Engineer: The target is a DUF2750 domain-containing protein from Pseudomonadota, possibly just one domain of it: MTTQHPLLQMNAFERLEASVELIKTSGKLFILKDEHGCVMLTTDDEDGIPVWPESSLALLWATEDWSDCEAMEISTKDFLTKWVGGMTQDNLTVMICPVPGEEGEVMEPEEFAQQI

The starting minibinder is: SDRDDYPFSIEFSEELAERFRGARVRRIVPREGFYRVFIEFKGRVHNFIAESEEELEELLRILQ

A model of the two together, with the target as the first chain:
């Protein structure tokens, strides 16, 4: 049996808490990208950008129709200065550490920025 | 600048837009000097930048 990442044993709120602490400690987070840009997700009428504390968690999604996606590191400084404002203007949320089969917690960009 | 807020947007071209024919347009957000167009295609949301109403109209026509 293979050892799973510890966050995969957690529920969405626990993954949010763990992700915030990891991102604060490392000073970076990860998104998925394809050749056309940042991968975004939607639920009902909400669009958002999924983020992960480690590339291995993002790459769990890079299978089948998503096998062309890559993990991309973003420093917290770059996230705060280059992403939050535009995401807020475009009504995009942050989706924290979704895992296959389980959604992540959803948060407004400015609220997430205050925690990391 | 606003168009570099999250730098991975698709600049409009007929060739690139054609690759997304059949995509569902979710939202069009007017910005200063351009439009940001959110589309859903194969389970992902992407965004195009159209720099004029003419480009926006052509993008929407191609995606139909």
């Amino acid at each position: 049996m293979t050892t799973q990442h510890p966050l995969l044993q957690m529920n969405a709120f626990e993954r949010l808490e763990a992700s915030v602490e990891l991102i604060k400690t490392s000073g970076k987070l990860f998104i998925l990208k394809d050749e056309h840009g940042c991968v975004m997700l939607t639920t009902d009428d909400e669009d958002g950008i999924p983020v992960w504390p480690e590339s291995s968690l993002a790459l769990l999604w890079a299978t089948e129709d998503w096998s062309d996606c890559e993990a991309m590191e973003i420093s917290t400084k770059d996230f705060l200065t280059k992403w939050v404002g535009g995401m807020t203007q475009d009504n995009l949320t942050v989706m924290i550490c979704p895992v296959p089969g389980e959604e992540g917690e959803v948060m407004e960009p400015e609220e997430f920025a205050q925690q990391i | 600048s606003d168009r570099d807020d999250y730098p991975f947007s698709i600049e409009f071209s007929e060739e690139l837009a054609e690759r997304f024919r059949g995509a569902r347009v979710r939202r069009i957000v007017p910005r200063e000097g351009f439009y940001r167009v959110f589309i859903e295609f194969k389970g992902r949301v992407h965004n195009f930048i159209a720099e004029s109403e003419e480009e926006l109209e052509e993008l929407l026509r191609i995606l139909q």

Analyst: All structures and binding outcomes here are computed, not measured.

Engineer: Is the binder predicted to lose affinity with leucine in place of Tyr6, tyrosine in place of Phe8, lysine in place of Arg36 and tyrosine in place of His46?

Analyst: No, it gains predicted affinity and becomes the running best. Binder loop residue Tyr8 takes over Tyr6's site against target Met40, Trp83, Met87 and Leu92, hydrogen-bonding to Asp90 and the backbones of Gly86 and Met87. That largely nonpolar patch seems suited to a ring with a polar tip. Lys36 keeps the salt bridge to target Asp90, and Tyr46 adds a hydrogen bond to target Asp34. No substitution can take sole credit.

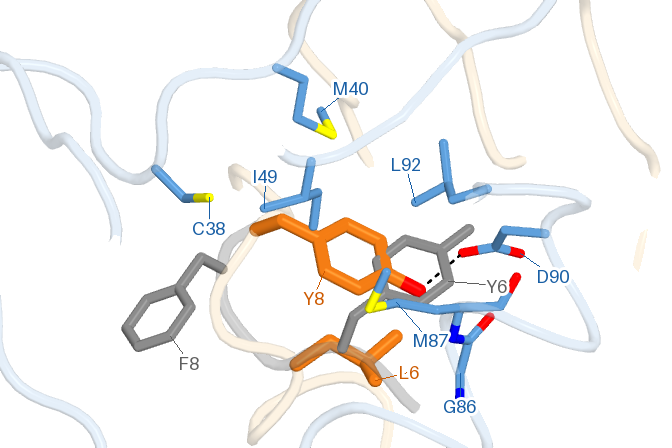
Tyrosine replaces Phe8 and leucine replaces Tyr6 near target Met40, Met87 and Asp90, with old side chains gray, new ones orange and target residues blue. Throughout, dashed lines are the polar contacts of just the one model drawn; the discussion ignores those that don't recur across predictions.

Engineer: Predict the consequence of threonine in place of Ile10 and histidine in place of Phe38.

Analyst: Probably much weaker engagement, with no reliable pose. Ile10 only grazes target His36, while Phe38, on the binder's second strand, rests against target Asp90. A smaller, more polar ring may fit poorly there.

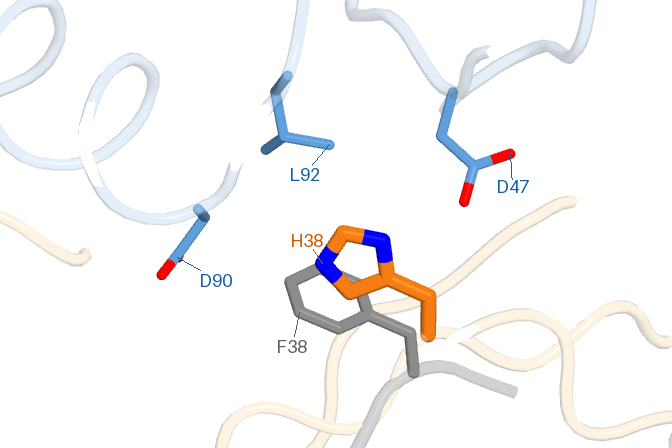
Histidine replaces Phe38 near target Asp47, Asp90 and Leu92.

Engineer: Do proline in place of Glu14 and alanine in place of Asn47 hurt predicted binding?

Analyst: No, they help, and both carry forward. Binder position 14, in the first helix, makes no lasting contact, and position 47 only brushes target Met40 once it loses its slight touch on Asp90. The contacts don't explain the gain.

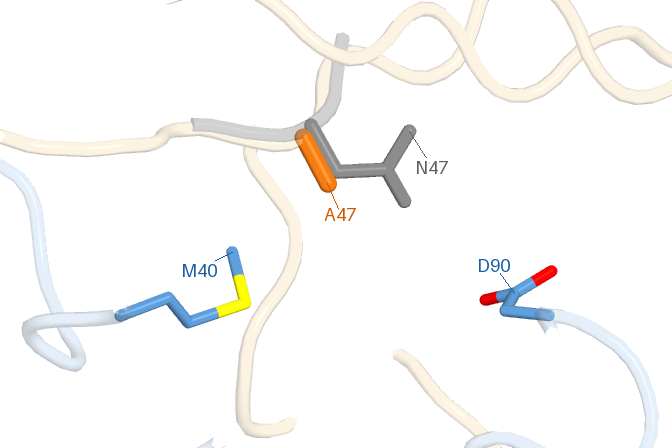
Alanine replaces Asn47 near target Met40 and Asp90.

Engineer: Are methionine in place of Arg31, valine in place of Lys36, histidine in place of Arg44 and arginine in place of Val45 predicted to strengthen or weaken binding?

Analyst: To weaken it sharply, leaving no trustworthy pose. In the running best, Arg31 and Lys36 pair with target Asp90, Arg44 pairs with target Asp34 and Asp68, and Val45 hydrogen-bonds backbone to backbone with target Met40. Removing three positive charges facing acids while crowding that strand pairing is plausibly too much.

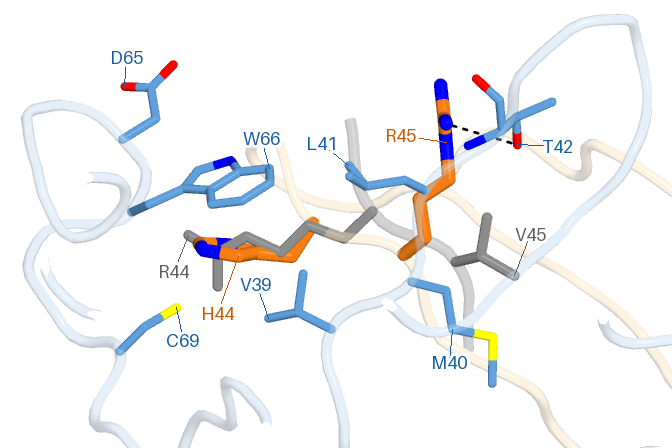
Histidine replaces Arg44 and arginine replaces Val45 near target Val39, Met40, Thr42 and Trp66.

Engineer: Does modelled affinity fall with glycine in place of Pro7, histidine in place of Arg26, methionine in place of Arg31 and serine in place of Val45?

Analyst: Yes, it falls. Ser45 keeps the backbone pairing and adds hydrogen bonds to target Thr42. But the binder's first strand loses its salt bridges from positions 26 and 31 to target Asp47 and Asp90, and Gly7 leaves target Trp83 for Cys38. Those losses may outweigh the new bonds.

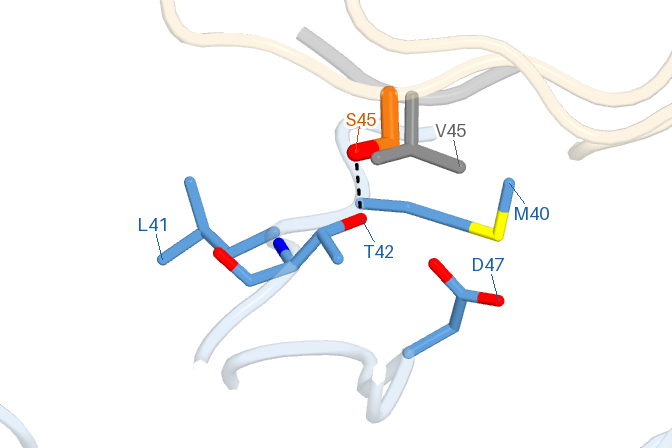
Serine replaces Val45 beside target Met40, Leu41 and Thr42.

Engineer: What do you expect from threonine in place of Ile10 and tryptophan in place of Leu16?

Analyst: Probably weaker engagement. Both original residues only skim target His36. Thr10 now hydrogen-bonds to its backbone and Trp16 lies against target Glu35 and His36, while binder Val45 loses target Leu41. Extra contact with this target loop apparently guarantees nothing.

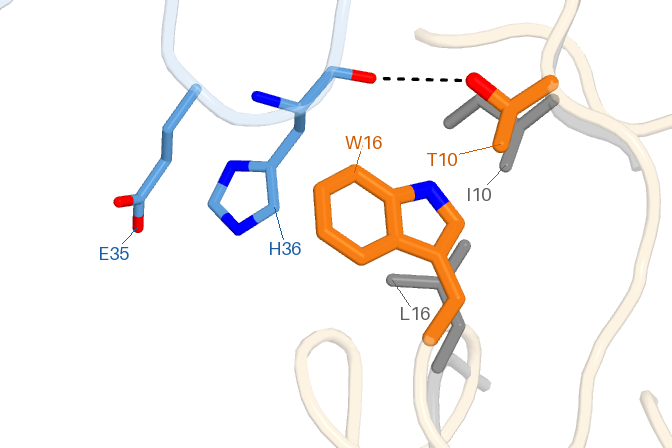
Tryptophan replaces Leu16 and threonine replaces Ile10 near target Glu35 and His36.

Engineer: Does predicted binding suffer with tryptophan in place of Arg26, glutamine in place of Arg27, arginine in place of Lys36 and lysine in place of Val45?

Analyst: Yes, badly. Both original arginines form salt bridges to target Asp47, which their neutral replacements cannot. Lys45 supplies one but loses the backbone pairing with target Met40, so it seems poor compensation. Arg36 still pairs with target Asp90.

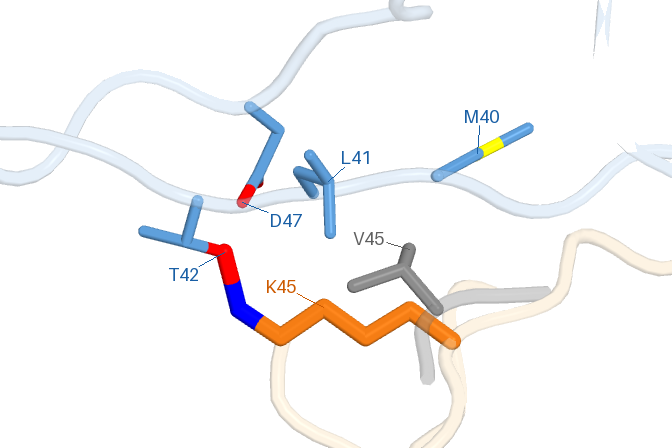
Lysine replaces Val45 near target Met40, Thr42 and Asp47.

Engineer: Is binding predicted to strengthen or weaken with valine in place of Tyr8, valine in place of Ile10, arginine in place of Lys36 and lysine in place of Glu40?

Analyst: To weaken greatly. Val8 touches only target Gly37, giving up tyrosine's packing and hydrogen bonds. Val10 meets target His36, Arg36 keeps its salt bridge, and Lys40 has no stable partner. The vacated tyrosine site is the most visible loss, though not a proven cause.

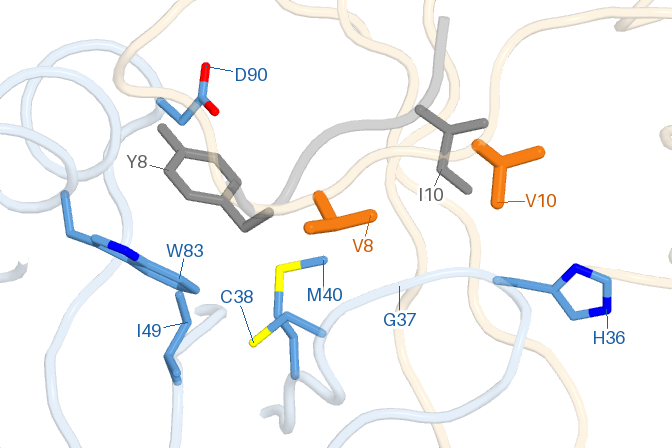
Valines replace Tyr8 and Ile10 near target His36, Gly37, Met40 and Trp83.

Engineer: Is predicted affinity lost with glutamate in place of Tyr8 and lysine in place of Glu40?

Analyst: No, it is roughly preserved, and the running best stands. Glu8 holds no lasting contact, and position 40 still just grazes target Thr42. Binder Leu6 gains packing on target Lys82 and Trp83, and Pro7 on target Ile49, which may compensate. Losing Tyr8 therefore cannot by itself explain the previous drop.

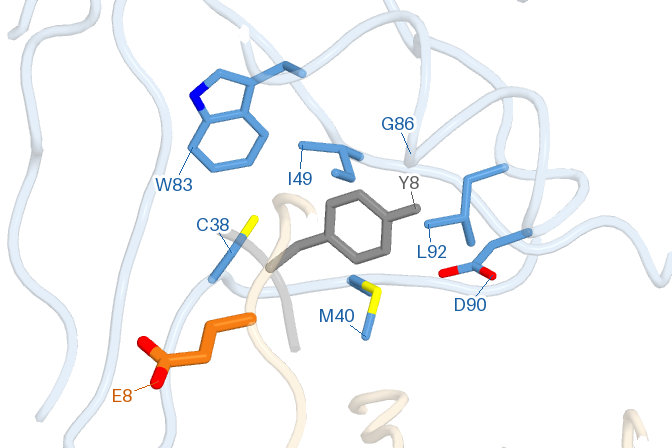
Glutamate replaces Tyr8 near target Met40, Ile49, Trp83 and Asp90.

Engineer: Predict the effect of methionine in place of Pro7, tyrosine in place of Arg26 and tryptophan in place of Tyr46.

Analyst: Probably weaker engagement. Met7 keeps proline's packing, but Tyr26 has only a neutral hydrogen bond where arginine bridged to target Asp47, and Trp46 loses the bond to target Asp34. Binder Arg44 also lets go of target Asp68. Poorer pairing with acids is a likely cause.

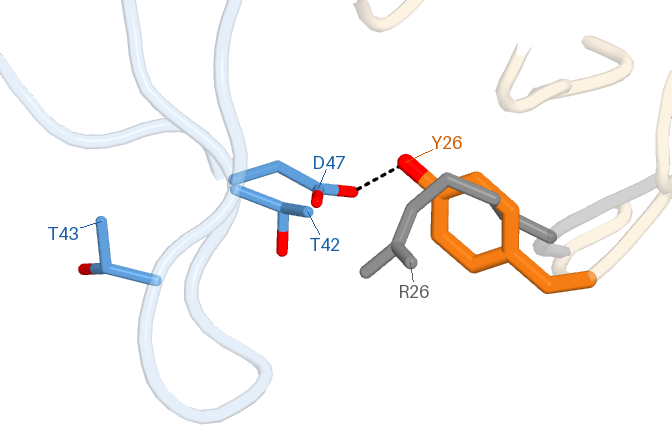
Tyrosine replaces Arg26 near target Thr42 and Asp47.

Engineer: Would valine in place of Phe38 and glutamate in place of Val45 be expected to hurt binding?

Analyst: Yes, severely, and no dependable pose emerges. Valine is much smaller than the ring lying against target Asp90 and Leu92. Glutamate brings negative charge to the strand pairing, near target Asp47. Either could be responsible.

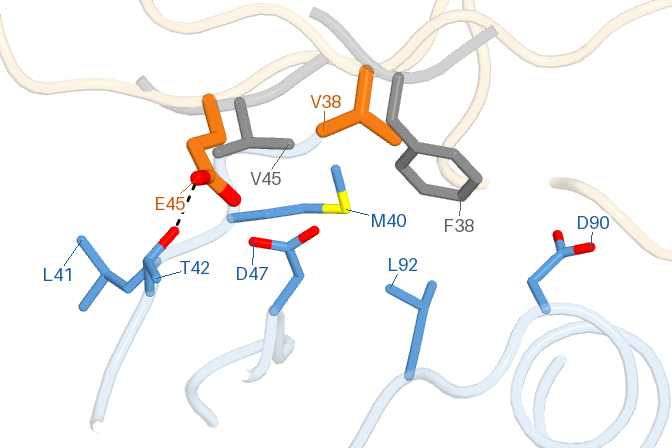
Glutamate replaces Val45 and valine replaces Phe38 near target Met40, Asp47, Asp90 and Leu92.

Engineer: Which way does predicted binding move with phenylalanine in place of Pro7, serine in place of Arg31 and phenylalanine in place of Tyr46?

Analyst: It weakens. Phe7 reaches target Cys38 and Met72, but binder Tyr8 loses packing on target Trp83 and Met87, perhaps displaced. Ser31 gives up target Gln89 and Asp90, and Phe46 lacks the hydroxyl that bonds to target Asp34.

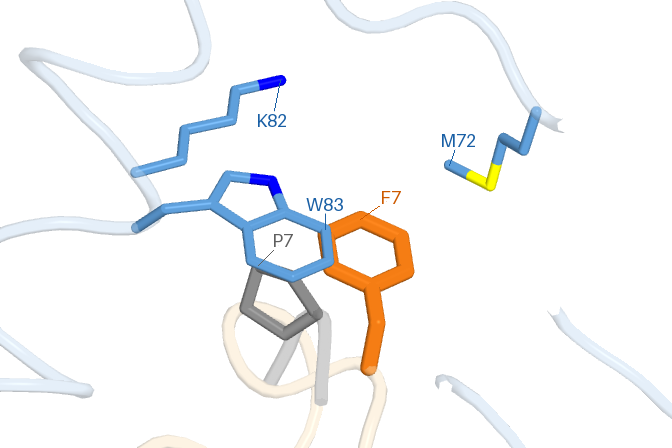
Phenylalanine replaces Pro7 near target Met72, Lys82 and Trp83.

Engineer: Does the binder lose modelled affinity with phenylalanine in place of Tyr8, alanine in place of Val29 and isoleucine in place of Phe38?

Analyst: Yes, and the pose shifts. Phe8 lies against target Gly37, Cys38 and Trp83 without tyrosine's hydrogen bonds, suggesting the hydroxyl helps seat the ring. Ile38 loses target Leu92, and Ala29 loses valine's faint contacts.

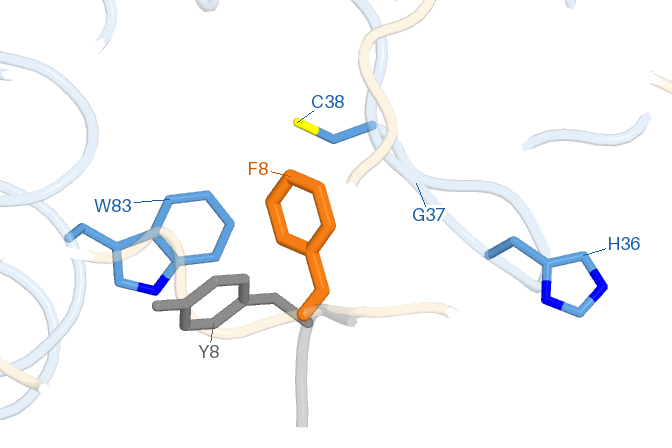
Phenylalanine replaces Tyr8 near target Gly37, Cys38 and Trp83.

Engineer: What is your prediction for threonine in place of Asp4 and valine in place of Pro7?

Analyst: Probably no change in engagement, so neither is kept. Binder position 4 stays peripheral, and Val7 covers target Lys82 and Trp83 as proline does. A compact nonpolar residue seems sufficient there.

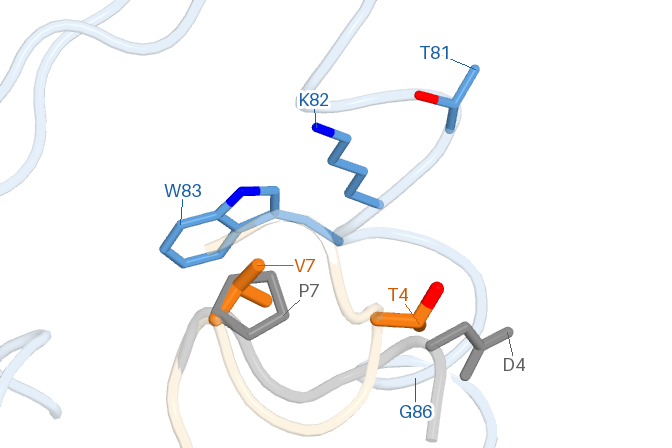
Valine replaces Pro7 and threonine replaces Asp4 near target Thr81, Lys82 and Trp83.

Engineer: Do asparagine in place of Asp5, glutamine in place of Ser9 and arginine in place of Leu16 harm predicted binding?

Analyst: No, they help, giving a new running best. None of the new residues touches the target consistently. Asp5 sat against target Gly86 and close to Asp90, so removing its charge may relieve repulsion, though that substitution isn't isolated. Binder Arg19 also gains packing on target His36.

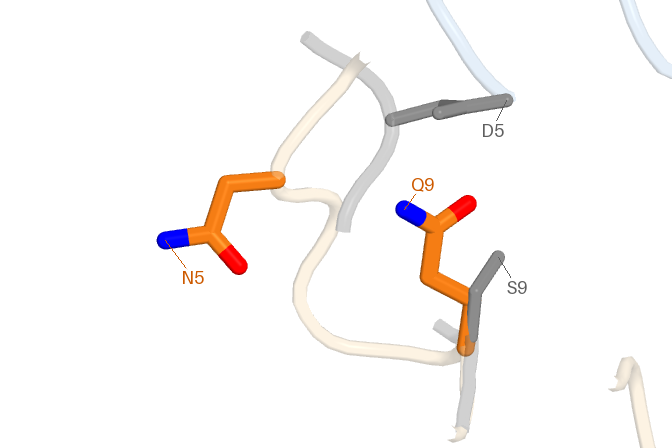
Asparagine replaces Asp5 and glutamine replaces Ser9, with no target residue close enough to draw.

Engineer: Are asparagine in place of Asp2 and arginine in place of Glu58 predicted to strengthen or weaken binding?

Analyst: Neither; predicted binding stays about the same, and the running best stands. These binder positions make no lasting contact before or after, so adding net positive charge away from the interface seems to do little.

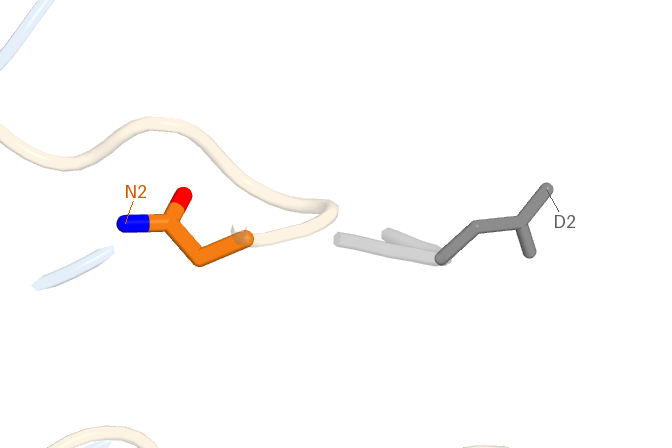
Asparagine replaces Asp2, with no target residue near enough to show.

Engineer: Does predicted affinity drop with isoleucine in place of Pro7, threonine in place of Tyr8 and asparagine in place of Arg26?

Analyst: Yes, steeply, and the pose moves. Ile7 leaves target Trp83 for Met40, Thr8 moves to the target loop around Asp34 and His36, and Asn26 loses target Thr42 and Asp47. Disturbing loop and strand anchors together may be the reason.

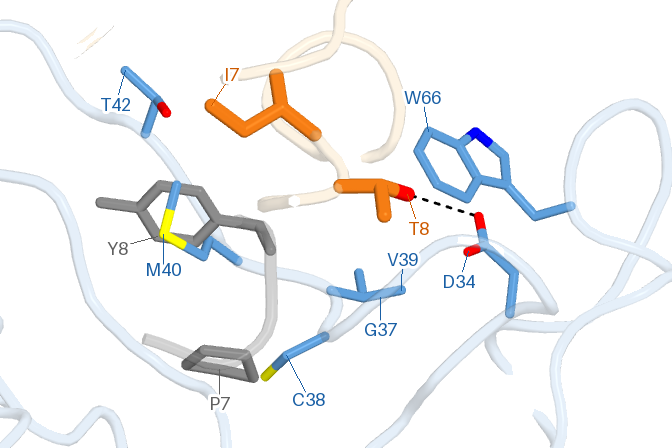
Threonine replaces Tyr8 and isoleucine replaces Pro7 near target Asp34, Gly37 and Met40.

Engineer: Which design is best overall?

Analyst: The variant that adds Asn5, Gln9 and Arg16 to Leu6, Tyr8, Pro14, Lys36, Tyr46 and Ala47. It is predicted to bind far better than the start, with a confidently modelled interface: SDRDNLPYQIEFSPERAERFRGARVRRIVPREGFYKVFIEFKGRVYAFIAESEEELEELLRILQ

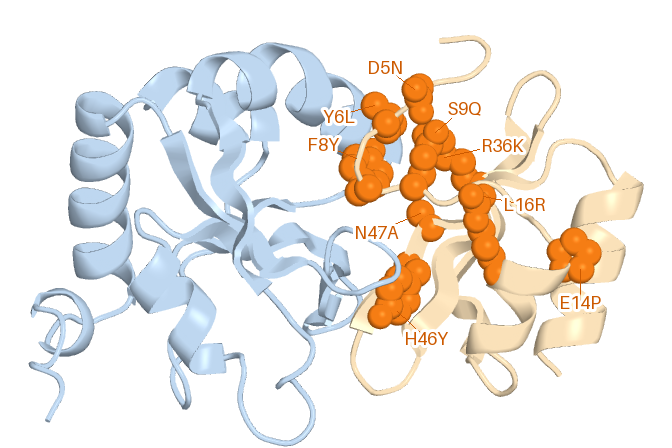
The final complex shows the target pale blue, the binder pale orange and side chains that differ from the start as orange spheres.

Engineer: What does this target want from a binder?

Analyst: The predictions favor positive side chains facing its acids: binder Arg26 and Arg27 at target Asp47, Arg31 and Lys36 at Asp90, Arg44 at Asp34 and Asp68, and Arg19 at Glu35. They also favor binder Val45 pairing with the target's Met40 strand, Phe38 beside target Asp90, and Tyr46 bonding to target Asp34. Binder Tyr8, next to a compact residue at 7, fills the patch around target Met40, Trp83 and Met87, although one variant copes without it.

They disfavor neutralizing the binder's Arg26 or Arg31, shrinking Phe38, charging position 45 and, tentatively, placing an acid near target Asp90. Since every variant combines substitutions, each single preference remains an inference.